# Tuning a minibinder against a SpoOB alpha-helical domain-containing protein

The target is a SpoOB alpha-helical domain-containing protein, or possibly one domain of it.

Target sequence: MDRRDIYYKMKHDFANQLQLIDIYTQLGQHEKRDRLIQSIVMSFKEEQQFLKLPLNQTIDRYIQYKIEQDKFDFAFEIDTLSSAIGLYDMRVSSIFNDVIADAGHRIEEKGLITISIFETDDTFELLFVLTGRIINETIHPAVTELNEELIEYKYEINKRGV

Starting minibinder: SNNKRKFYRDFTRNLRKIFRVYGVLIIQKEDGKWKVILKDGSTDKAIDEIMEEINELFDEAFEIVDSDSEKAEKLAEKIEELLKELKEKIKKN

Computed backbone of the complex, before any changes:
């Protein structure tokens, strides 16, 4: 996938959002329009928090996935105290790849993966919550919650030795 | 404090799981309180009433989580009961 394809994909997605805003405005559906704008703003802010992390390898893999695959939308919940997560970029990238691969076998239609990073003085907690139409119950070692509505994958990285 | 941050994270994680499952939008207002906006951009009176109670219990629990963890956990249990009720109301919309 070359950089031109990435650029055009992002432009196309943005253009679609603007067209929908314009349609709702023209139809006088102001409540739906306002909700869409609020959702877009929230999603943009959350993704920016993720993209600003010193996780170059993980972010490159995330972007590559978004361009090459269409099984998941993504949401982010980033609560870090420092840039220290960058020391674990390779491990975070490996975890991301492992979760995406497993989640891909468990969803029938397009799903949502919420990626949460929570930093304490001693640890990073990585949480991946898959929501959507879940079709497989195969046990993955990181799964901490599984029901008809969601699958939660949890990883913990100790900051010991840093 | 780490206890306050963890309590906040646990609360918001549970709240957002409900909203992401049912496709509603969660907004935190300037006063720090959470509000639910449905898929069509509207709000619902019954949902707003449950959220008002959840917001009040959360604020109380959050203030005391460092000084009275047992009471904070009892309040968290009440919040979880209300989250189940909220889930049912959202399903009906």
């Amino acid at each position: 996938m070359d950089r031109r394809d990435i650029y055009y994909k992002m432009k196309h997605d943005f253009a679609n959002q603007l067209q929908l805003i314009d349609i709702y405005t023209q139809l006088g559906q102001h409540e739906k329009r306002d909700r869409l704008i609020q959702s877009i703003v929230m999603s943009f802010k959350e993704e920016q928090q993720f993209l600003k992390l010193p996780l170059n390898q993980t972010i490159d893999r995330y972007i590559q996935y978004k361009i090459e695959q269409d099984k998941f939308d993504f949401a982010f919940e980033i609560d870090t105290l420092s840039s220290a997560i960058g020391l674990y970029d390779m491990r975070v990238s490996s975890i991301f790849n492992d979760v995406i691969a497993d989640a891909g076998h468990r969803i029938e239609e397009k799903g949502l993966i919420t990626i949460s990073i929570f930093e304490t003085d001693d640890t990073f907690e990585l949480l991946f919550v898959l929501t959507g139409r879940i079709i497989n119950e195969t046990i993955h070692p990181a799964v901490t919650e599984l029901n008809e509505e969601l699958i939660e994958y949890k990883y913990e990285i100790n900051k010991r030795g840093v | 404090s780490n206890n306050k941050r963890k309590f906040y994270r646990d609360f918001t994680r549970n709240l957002r799981k409900i909203f992401r499952v049912y496709g509603v939008l969660i907004i935190q207002k300037e006063d720090g309180k959470w509000k639910v906006i449905l898929k069509d951009g509207s709000t619902d009176k019954a949902i707003d009433e449950i959220m008002e109670e959840i917001n009040e219990l959360f604020d109380e629990a959050f203030e005391i989580v460092d000084s009275d963890s047992e009471k904070a956990e009892k309040l968290a249990e009440k919040i979880e009961e209300l989250l189940k009720e909220l889930k049912e109301k959202i399903k009906k919309n």

All structures and binding effects here are computed, and would need experiments to confirm them.

## R9→A/V21→T/V24→P

In the binder's first helix, R9 lies against target F118 and forms a salt bridge with E125, while V21 rests on target E149. The binder's loop residue V24 grazes target R35. With these changes in place, the target is predicted to be engaged far worse than by the starting design.

A9 and T21 still touch F118 and E149, but the salt bridge is gone. The binder shifts and its loop loses contacts with target R35 and Q38, perhaps because proline restricts the backbone.

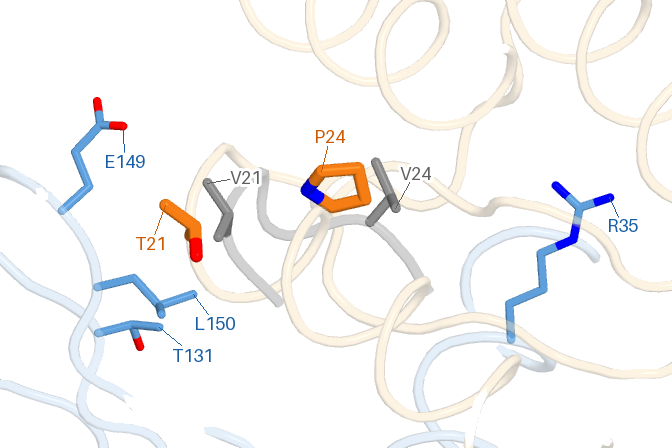
V21→T/V24→P near target R35, T131, E149 and L150, with old side chains gray, new ones orange and target residues blue. These views use one predicted model apiece and draw its polar contacts as dashes; the text counts only contacts that most of the models share.

## R5→L/Y22→N/L25→E

Binder R5, in the first helix, pairs with target D79, lies against L81 and F118, and hydrogen-bonds to the E119 backbone. Binder Y22 hydrogen-bonds to target E149, and L25 in the loop covers target R35, Q38, S39 and M42. This variant is expected to lose much of its affinity.

No reliable complex emerges. Leucine cannot make arginine's polar bonds, asparagine is shorter than tyrosine, and glutamate adds charge beside methionine, so any of the three could be responsible.

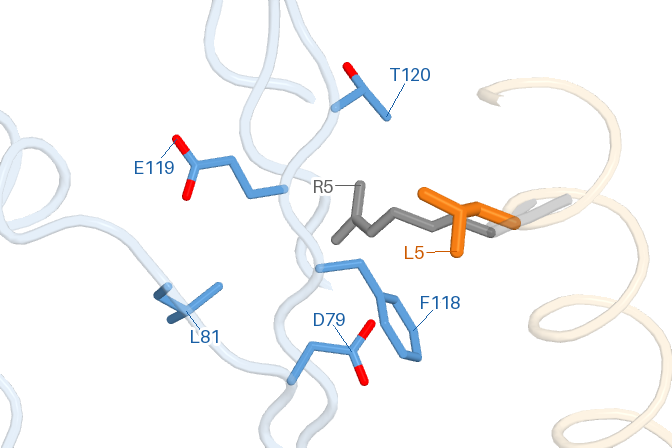
R5→L beside target D79, L81, F118 and E119.

## R5→F/R9→Q/Y22→W

Binder R5 and R9 flank target F118 and pair with D79 and E125, while binder Y22 bonds to target E149. Following these changes, the binder is predicted to bind far less tightly.

Its position is again uncertain. Removing two positive charges from an acidic surface is a plausible cause, though the bulkier tryptophan may contribute.

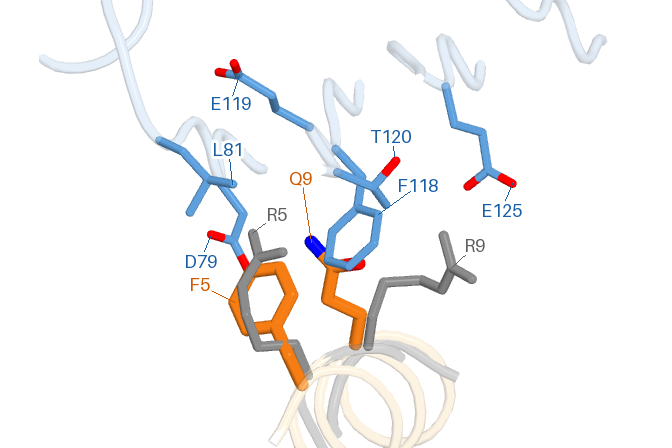
R5→F/R9→Q, laid onto the earlier pose, near target D79, F118 and E125.

## R20→F/V21→N/L38→E

Binder R20, in the first helix, pairs with target E46 and E77, touches L112 and hydrogen-bonds to T114. Binder V21 meets target E149, and loop residue L38 makes a backbone hydrogen bond to target R35. Predicted binding is greatly diminished by this mutant.

F20 touches target L112 and T131 without polar bonds, N21 stays on E149, and E38 makes no lasting contact. Binder G41 gains a bond to target R35, but Y22, G23 and L25 all lose interactions. These scattered losses probably add up.

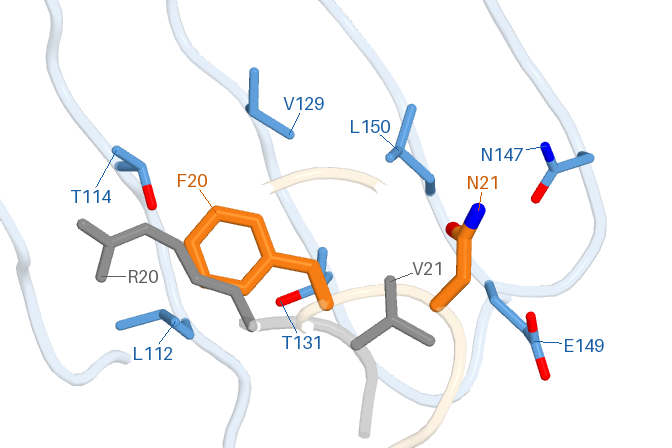
R20→F/V21→N among target L112, T114, T131 and E149.

## R16→Q/V24→L/G41→Y

Binder R16 reaches from the first helix to form salt bridges with target E46 and E77. In the loop, V24 and G41 brush target R35, and G41 also brushes E31. With these changes, the modelled target is engaged worse than by the working design, still the starting sequence.

Q16 only skims E77, neither new loop side chain holds the target, and binder G23 and I27 lose contacts. Neutralizing a residue that serves two carboxylates likely accounts for part of the decline.

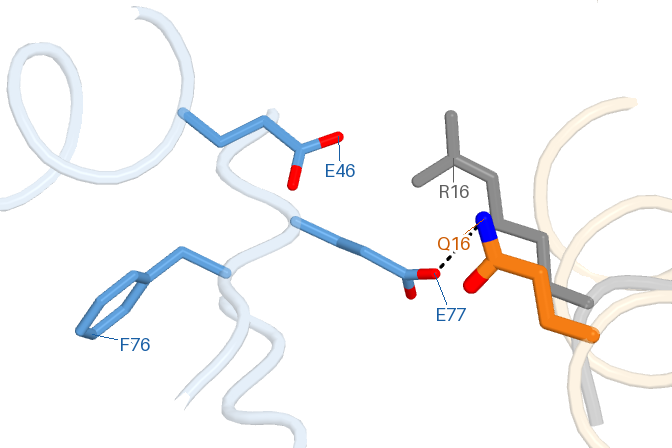
R16→Q facing target E46, F76 and E77.

## N2→Y/R5→M/K6→P

At the start of the binder's first helix, N2 lightly touches target D121, R5 pairs with D79, and K6 grazes F118. The variant is predicted to lose a great deal of affinity.

The model finds no dependable placement. Methionine has length but no charge, and proline lacks the backbone NH that a helix uses, so both may loosen this end.

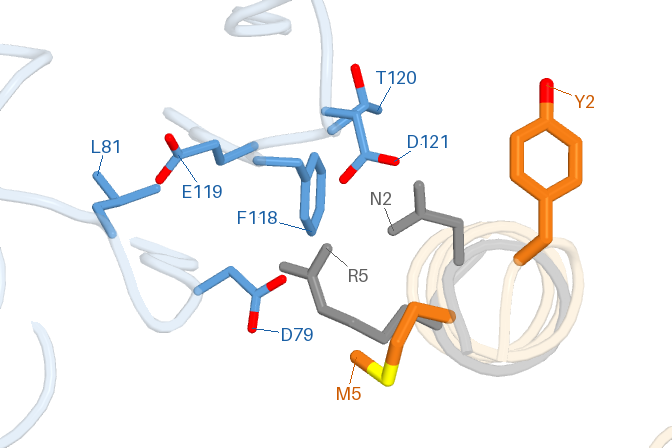
N2→Y/R5→M near target D79, L81, F118 and D121.

## R5→E/R20→K/V21→M

Binder R5 pairs with target D79, binder R20 with target E46 and E77, and binder V21 sits against target E149. After these changes, the binder is expected to hold the target much less tightly.

No binding arrangement is trustworthy. Lysine preserves the charge at position 20, whereas glutamate reverses it at position 5, making repulsion from D79 a reasonable suspect.

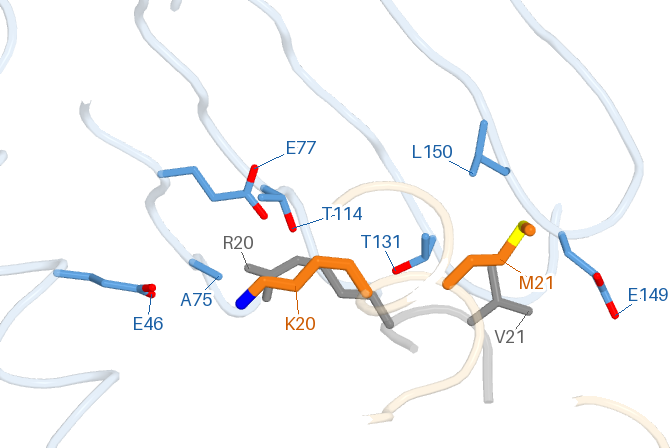
R20→K/V21→M near target E46, E77, T114 and E149.

## L25→F/K39→Y/D40→M

These positions all lie in the binder's loop region. L25 covers the target helix from R35 to M42, K39 brushes target R35, and D40 brushes target E31 and K32. Computed binding is sharply diminished by the changes.

The complex cannot be placed with confidence, although the first helix is unchanged. Bulkier, more hydrophobic side chains may suit this largely polar patch poorly.

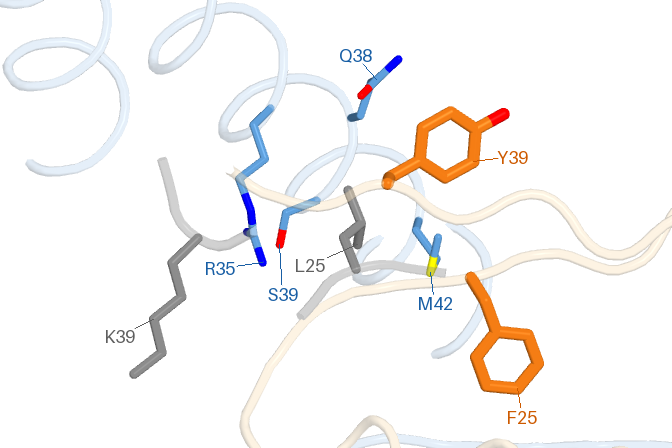
L25→F/K39→Y, laid onto the earlier pose, by target R35, Q38, S39 and M42.

## K6→R/R20→N/I26→K

Binder K6 and loop residue I26 make only glancing contact, with target F118 and M42 respectively. Binder R20 bonds to target E46, E77 and T114. With this trio in place, the target is predicted to be engaged better, and the mutant becomes the working design.

R6 settles against F118. N20 gives up both salt bridges but keeps the T114 hydrogen bond and fits against L112 and T131. K26 has no stable partner, and binder G41 replaces G23 and L38 in bonding to target R35. Phenylalanine at position 20 reached the same two neighbors without bonding to T114, which suggests that this bond is useful, although no single change can take the credit.

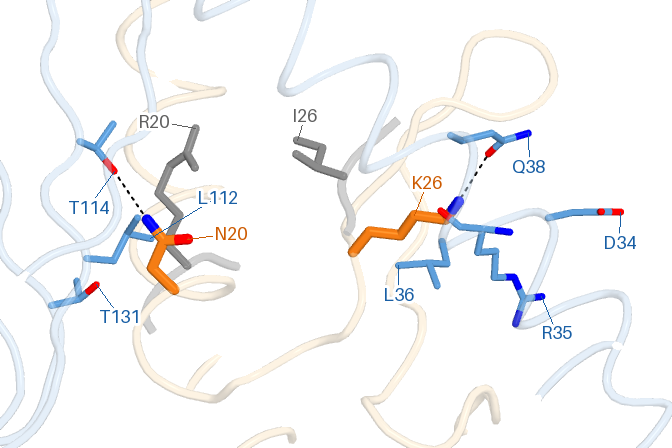
R20→N/I26→K with target R35, Q38, L112, T114 and T131.

## R6→F/K26→R/I37→V

In the new working design, R6 lies against target F118, K26 has no steady partner, and loop residue I37 touches target R35. This variant is expected to keep about the same affinity, and is not carried forward.

F6 touches F118 and T120, R26 reaches target M42, and V37 retains R35. Binder T12 and R13 gain bonds to target E77 and E125. The extra contacts do not explain the unchanged outcome.

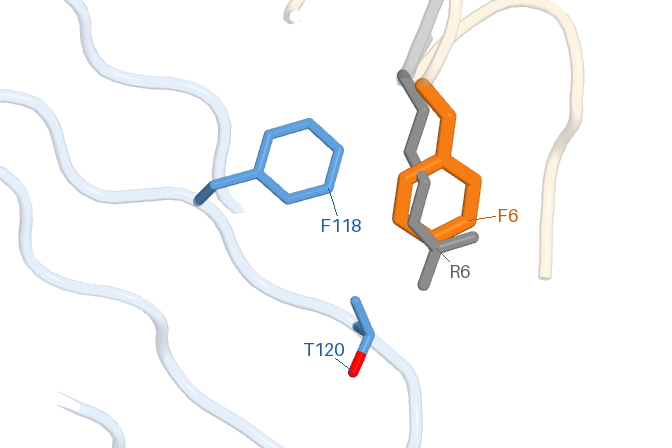
R6→F beside target F118 and T120.

## R5→E/K17→R/K26→S

Binder R5 pairs with target D79, and K26 remains free. In the first helix, K17 pairs with target E145 and E152 while lying across V129 and L150. Following these changes, predicted binding is far less tight.

E5 loses hold of the target and the binder shifts, breaking the R6 contact with target F118 and the R9 salt bridge to E125. R17 keeps both salt bridges but loses the nonpolar contacts, and S26 skims target S39. New loop contacts apparently cannot offset the loosened helix.

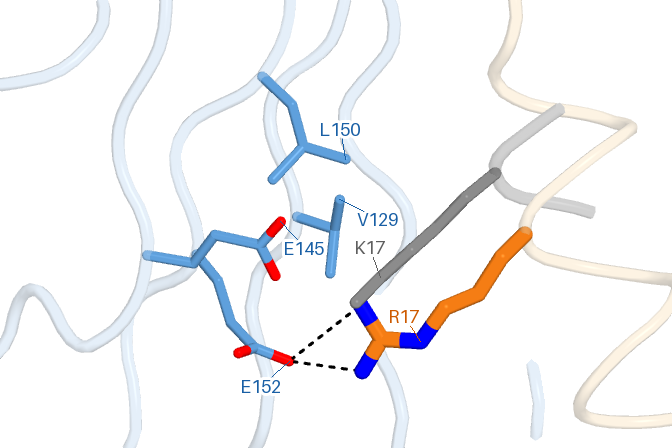
K17→R among target V129, E145, L150 and E152.

## R5→E/I37→Y/D40→E

Alongside R5 and its salt bridge to target D79, this mutant alters binder I37, which touches target R35, and D40, whose backbone bonds to target K32. Modelled binding is severely diminished.

No convincing complex forms. Glutamate at position 5 has now fared badly with three different sets of companions, which supports charge repulsion as a cause without isolating it.

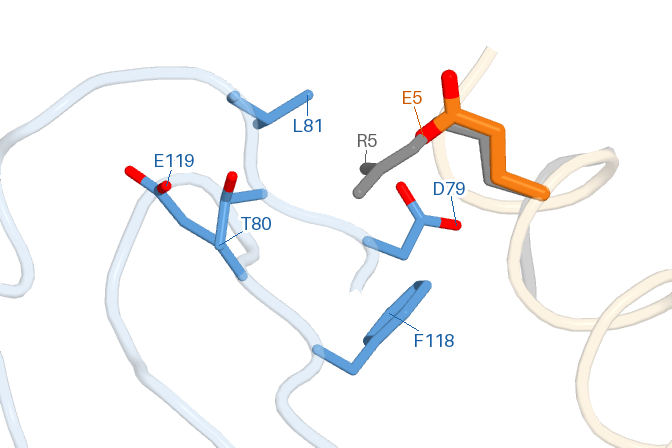
R5→E, laid onto the earlier pose, near target D79, L81 and F118.

## R6→K/R9→N/R16→Y

Binder R6 and R9 share target F118, and R9 also pairs with E125. Binder R16 pairs with target E46 and E77 and bonds to the F76 backbone. With these changes, the target is predicted to be engaged far worse than by the working design.

The binder moves. K6 meets target T120, N9 touches F118 and bonds to the E119 backbone, and Y16 lies on E77 and F118. Binder R5, though unchanged, loses target D79 and L81. The R16 salt bridges may help keep the whole helix in register.

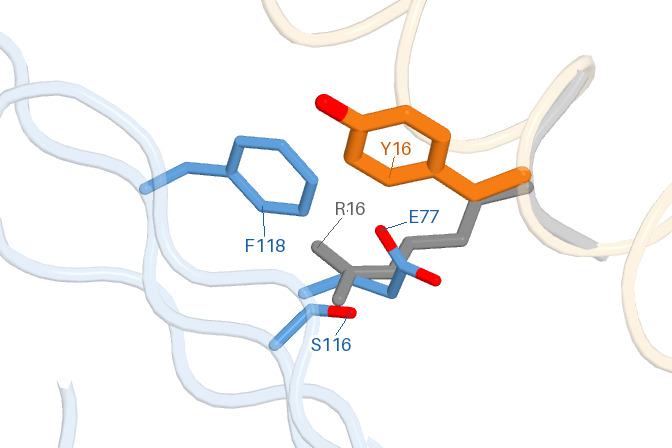
R16→Y with target E77, S116 and F118, the old binder laid onto the new pose.

## R9→P/R13→F/L25→V

Binder R9 contacts target F118 and E125, R13 lies against target L127 one helical turn later, and L25 touches target R35. The variant is expected to suffer a large loss of affinity.

Its placement is unreliable. Proline probably disrupts the binding helix, obscuring whatever the other changes do.

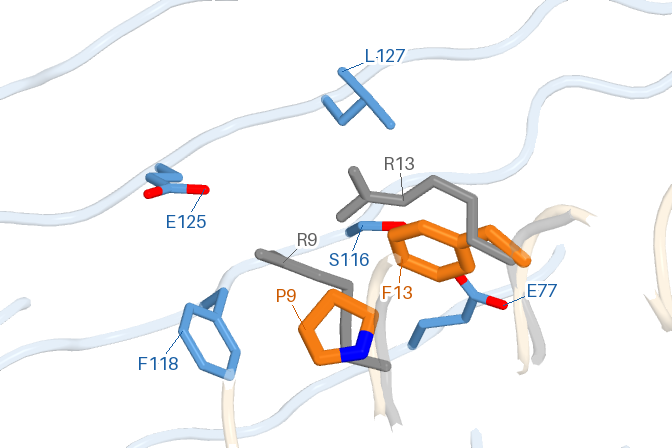
R9→P/R13→F, laid onto the earlier pose, near target F118, E125 and L127.

## R9→F/I27→P/I54→Q

Binder R9 touches target F118 and pairs with E125, while neither I27 in the loop nor I54 in the second helix has a steady target contact. Following these changes, the binder is predicted to bind more tightly, and all three enter the working design.

F9 gives up the salt bridge and spreads over target S116, F118 and L127. P27 grazes target R35, and Q54 stays clear. Binder R13 gains target E77 and a salt bridge to E152, while binder Q28 meets target Q38. A broad ring may cover this partly hydrophobic strand surface better than the alanine, glutamine, asparagine or proline of earlier mutants, though the accompanying changes could also help.

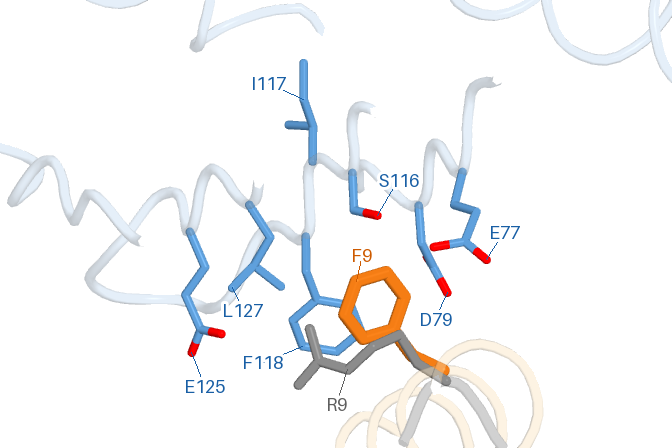
R9→F against target S116, F118, E125 and L127.

## Q28→I/E30→I/I37→V

In the binder's loop, Q28 touches target Q38 and I37 touches target R35. Binder E30 forms a salt bridge with that arginine but sits near the like-charged target E31. Predicted binding is diminished by this mutant.

I28 touches target R35, S39 and M42, I30 touches R35 and Q38, and V37 keeps its contact. Binder K26 gains a bond to target S43, while R13 leaves target E77. The added nonpolar contact may not repay the lost salt bridge.

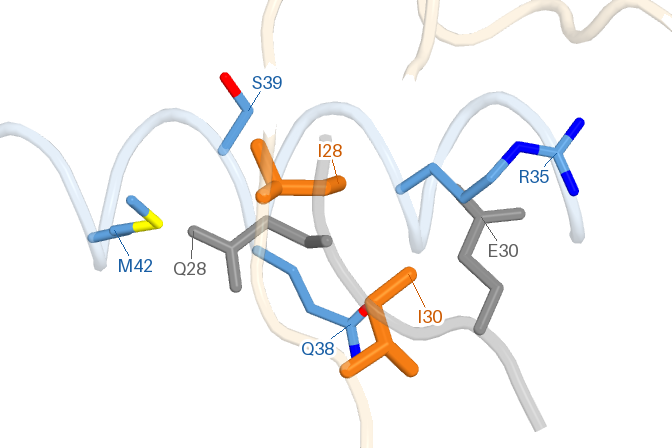
Q28→I/E30→I with target R35, Q38, S39 and M42, the old binder laid onto the new pose.

## N2→E/L25→G/E30→I

Binder N2 brushes target L81 and D121, while binder L25 and E30 both contact target R35. With these changes in place, computed engagement is worse than for the working design.

E2 touches target T120 but brings negative charge near D121. G25 loses contact, and I30 only skims target Q38. Despite small gains elsewhere, that repulsion and the looser grip on R35 plausibly explain the decline.

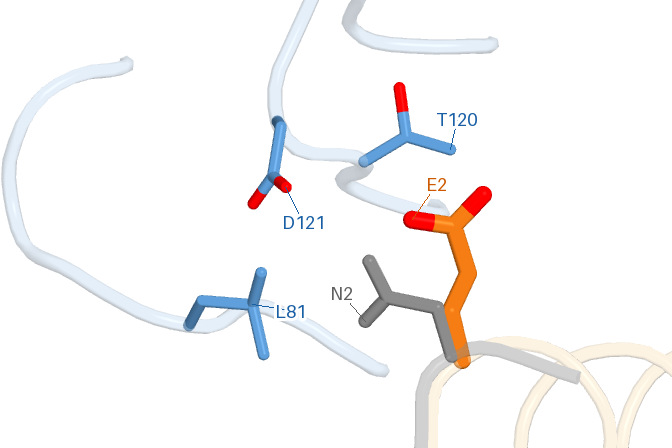
N2→E beside target L81, T120 and D121.

## What this target wants from a binder

The best design combines K6→R/R20→N/I26→K with R9→F/I27→P/I54→Q. It is predicted to bind far better than the starting design, with a confidently modelled interface.

Final sequence: SNNKRRFYFDFTRNLRKIFNVYGVLKPQKEDGKWKVILKDGSTDKAIDEIMEEQNELFDEAFEIVDSDSEKAEKLAEKIEELLKELKEKIKKN

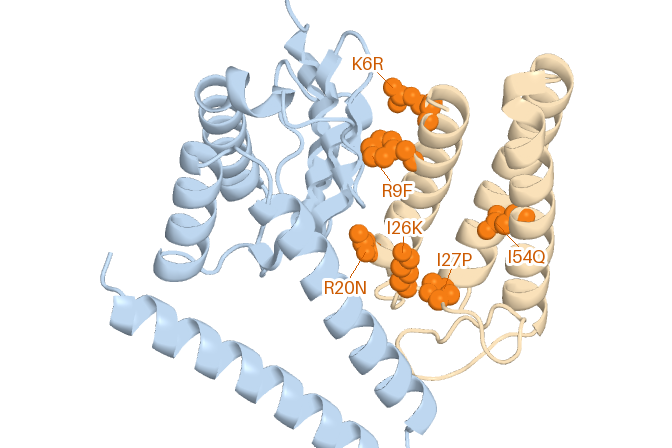
The final complex, with the target pale blue, the binder pale orange and side chains that differ from the start as orange spheres.

The predictions favor a positively charged first helix across the target's acidic strands. Binder R5 holds target D79, R16 holds E46 and E77, and K17 holds E145 and E152. Binder R6 and R13 add salt bridges to target E125 and E152.

Between these charges, the favored side chains are an aromatic ring at position 9, over target F118 and L127, and a compact hydrogen-bonding residue at position 20, beside target T114. Binder V21, Y22 and the third helix's K87 gather around target E149. In the loop, binder L25, I37 and the acidic E30 hold target R35, while binder K35 pairs with target E31.

The predictions disfavor replacing R5 or R16, putting proline in the first helix, and altering L25 or trading E30 for a hydrophobic residue. Every mutant carries several changes, so these preferences remain inferences from recurring patterns.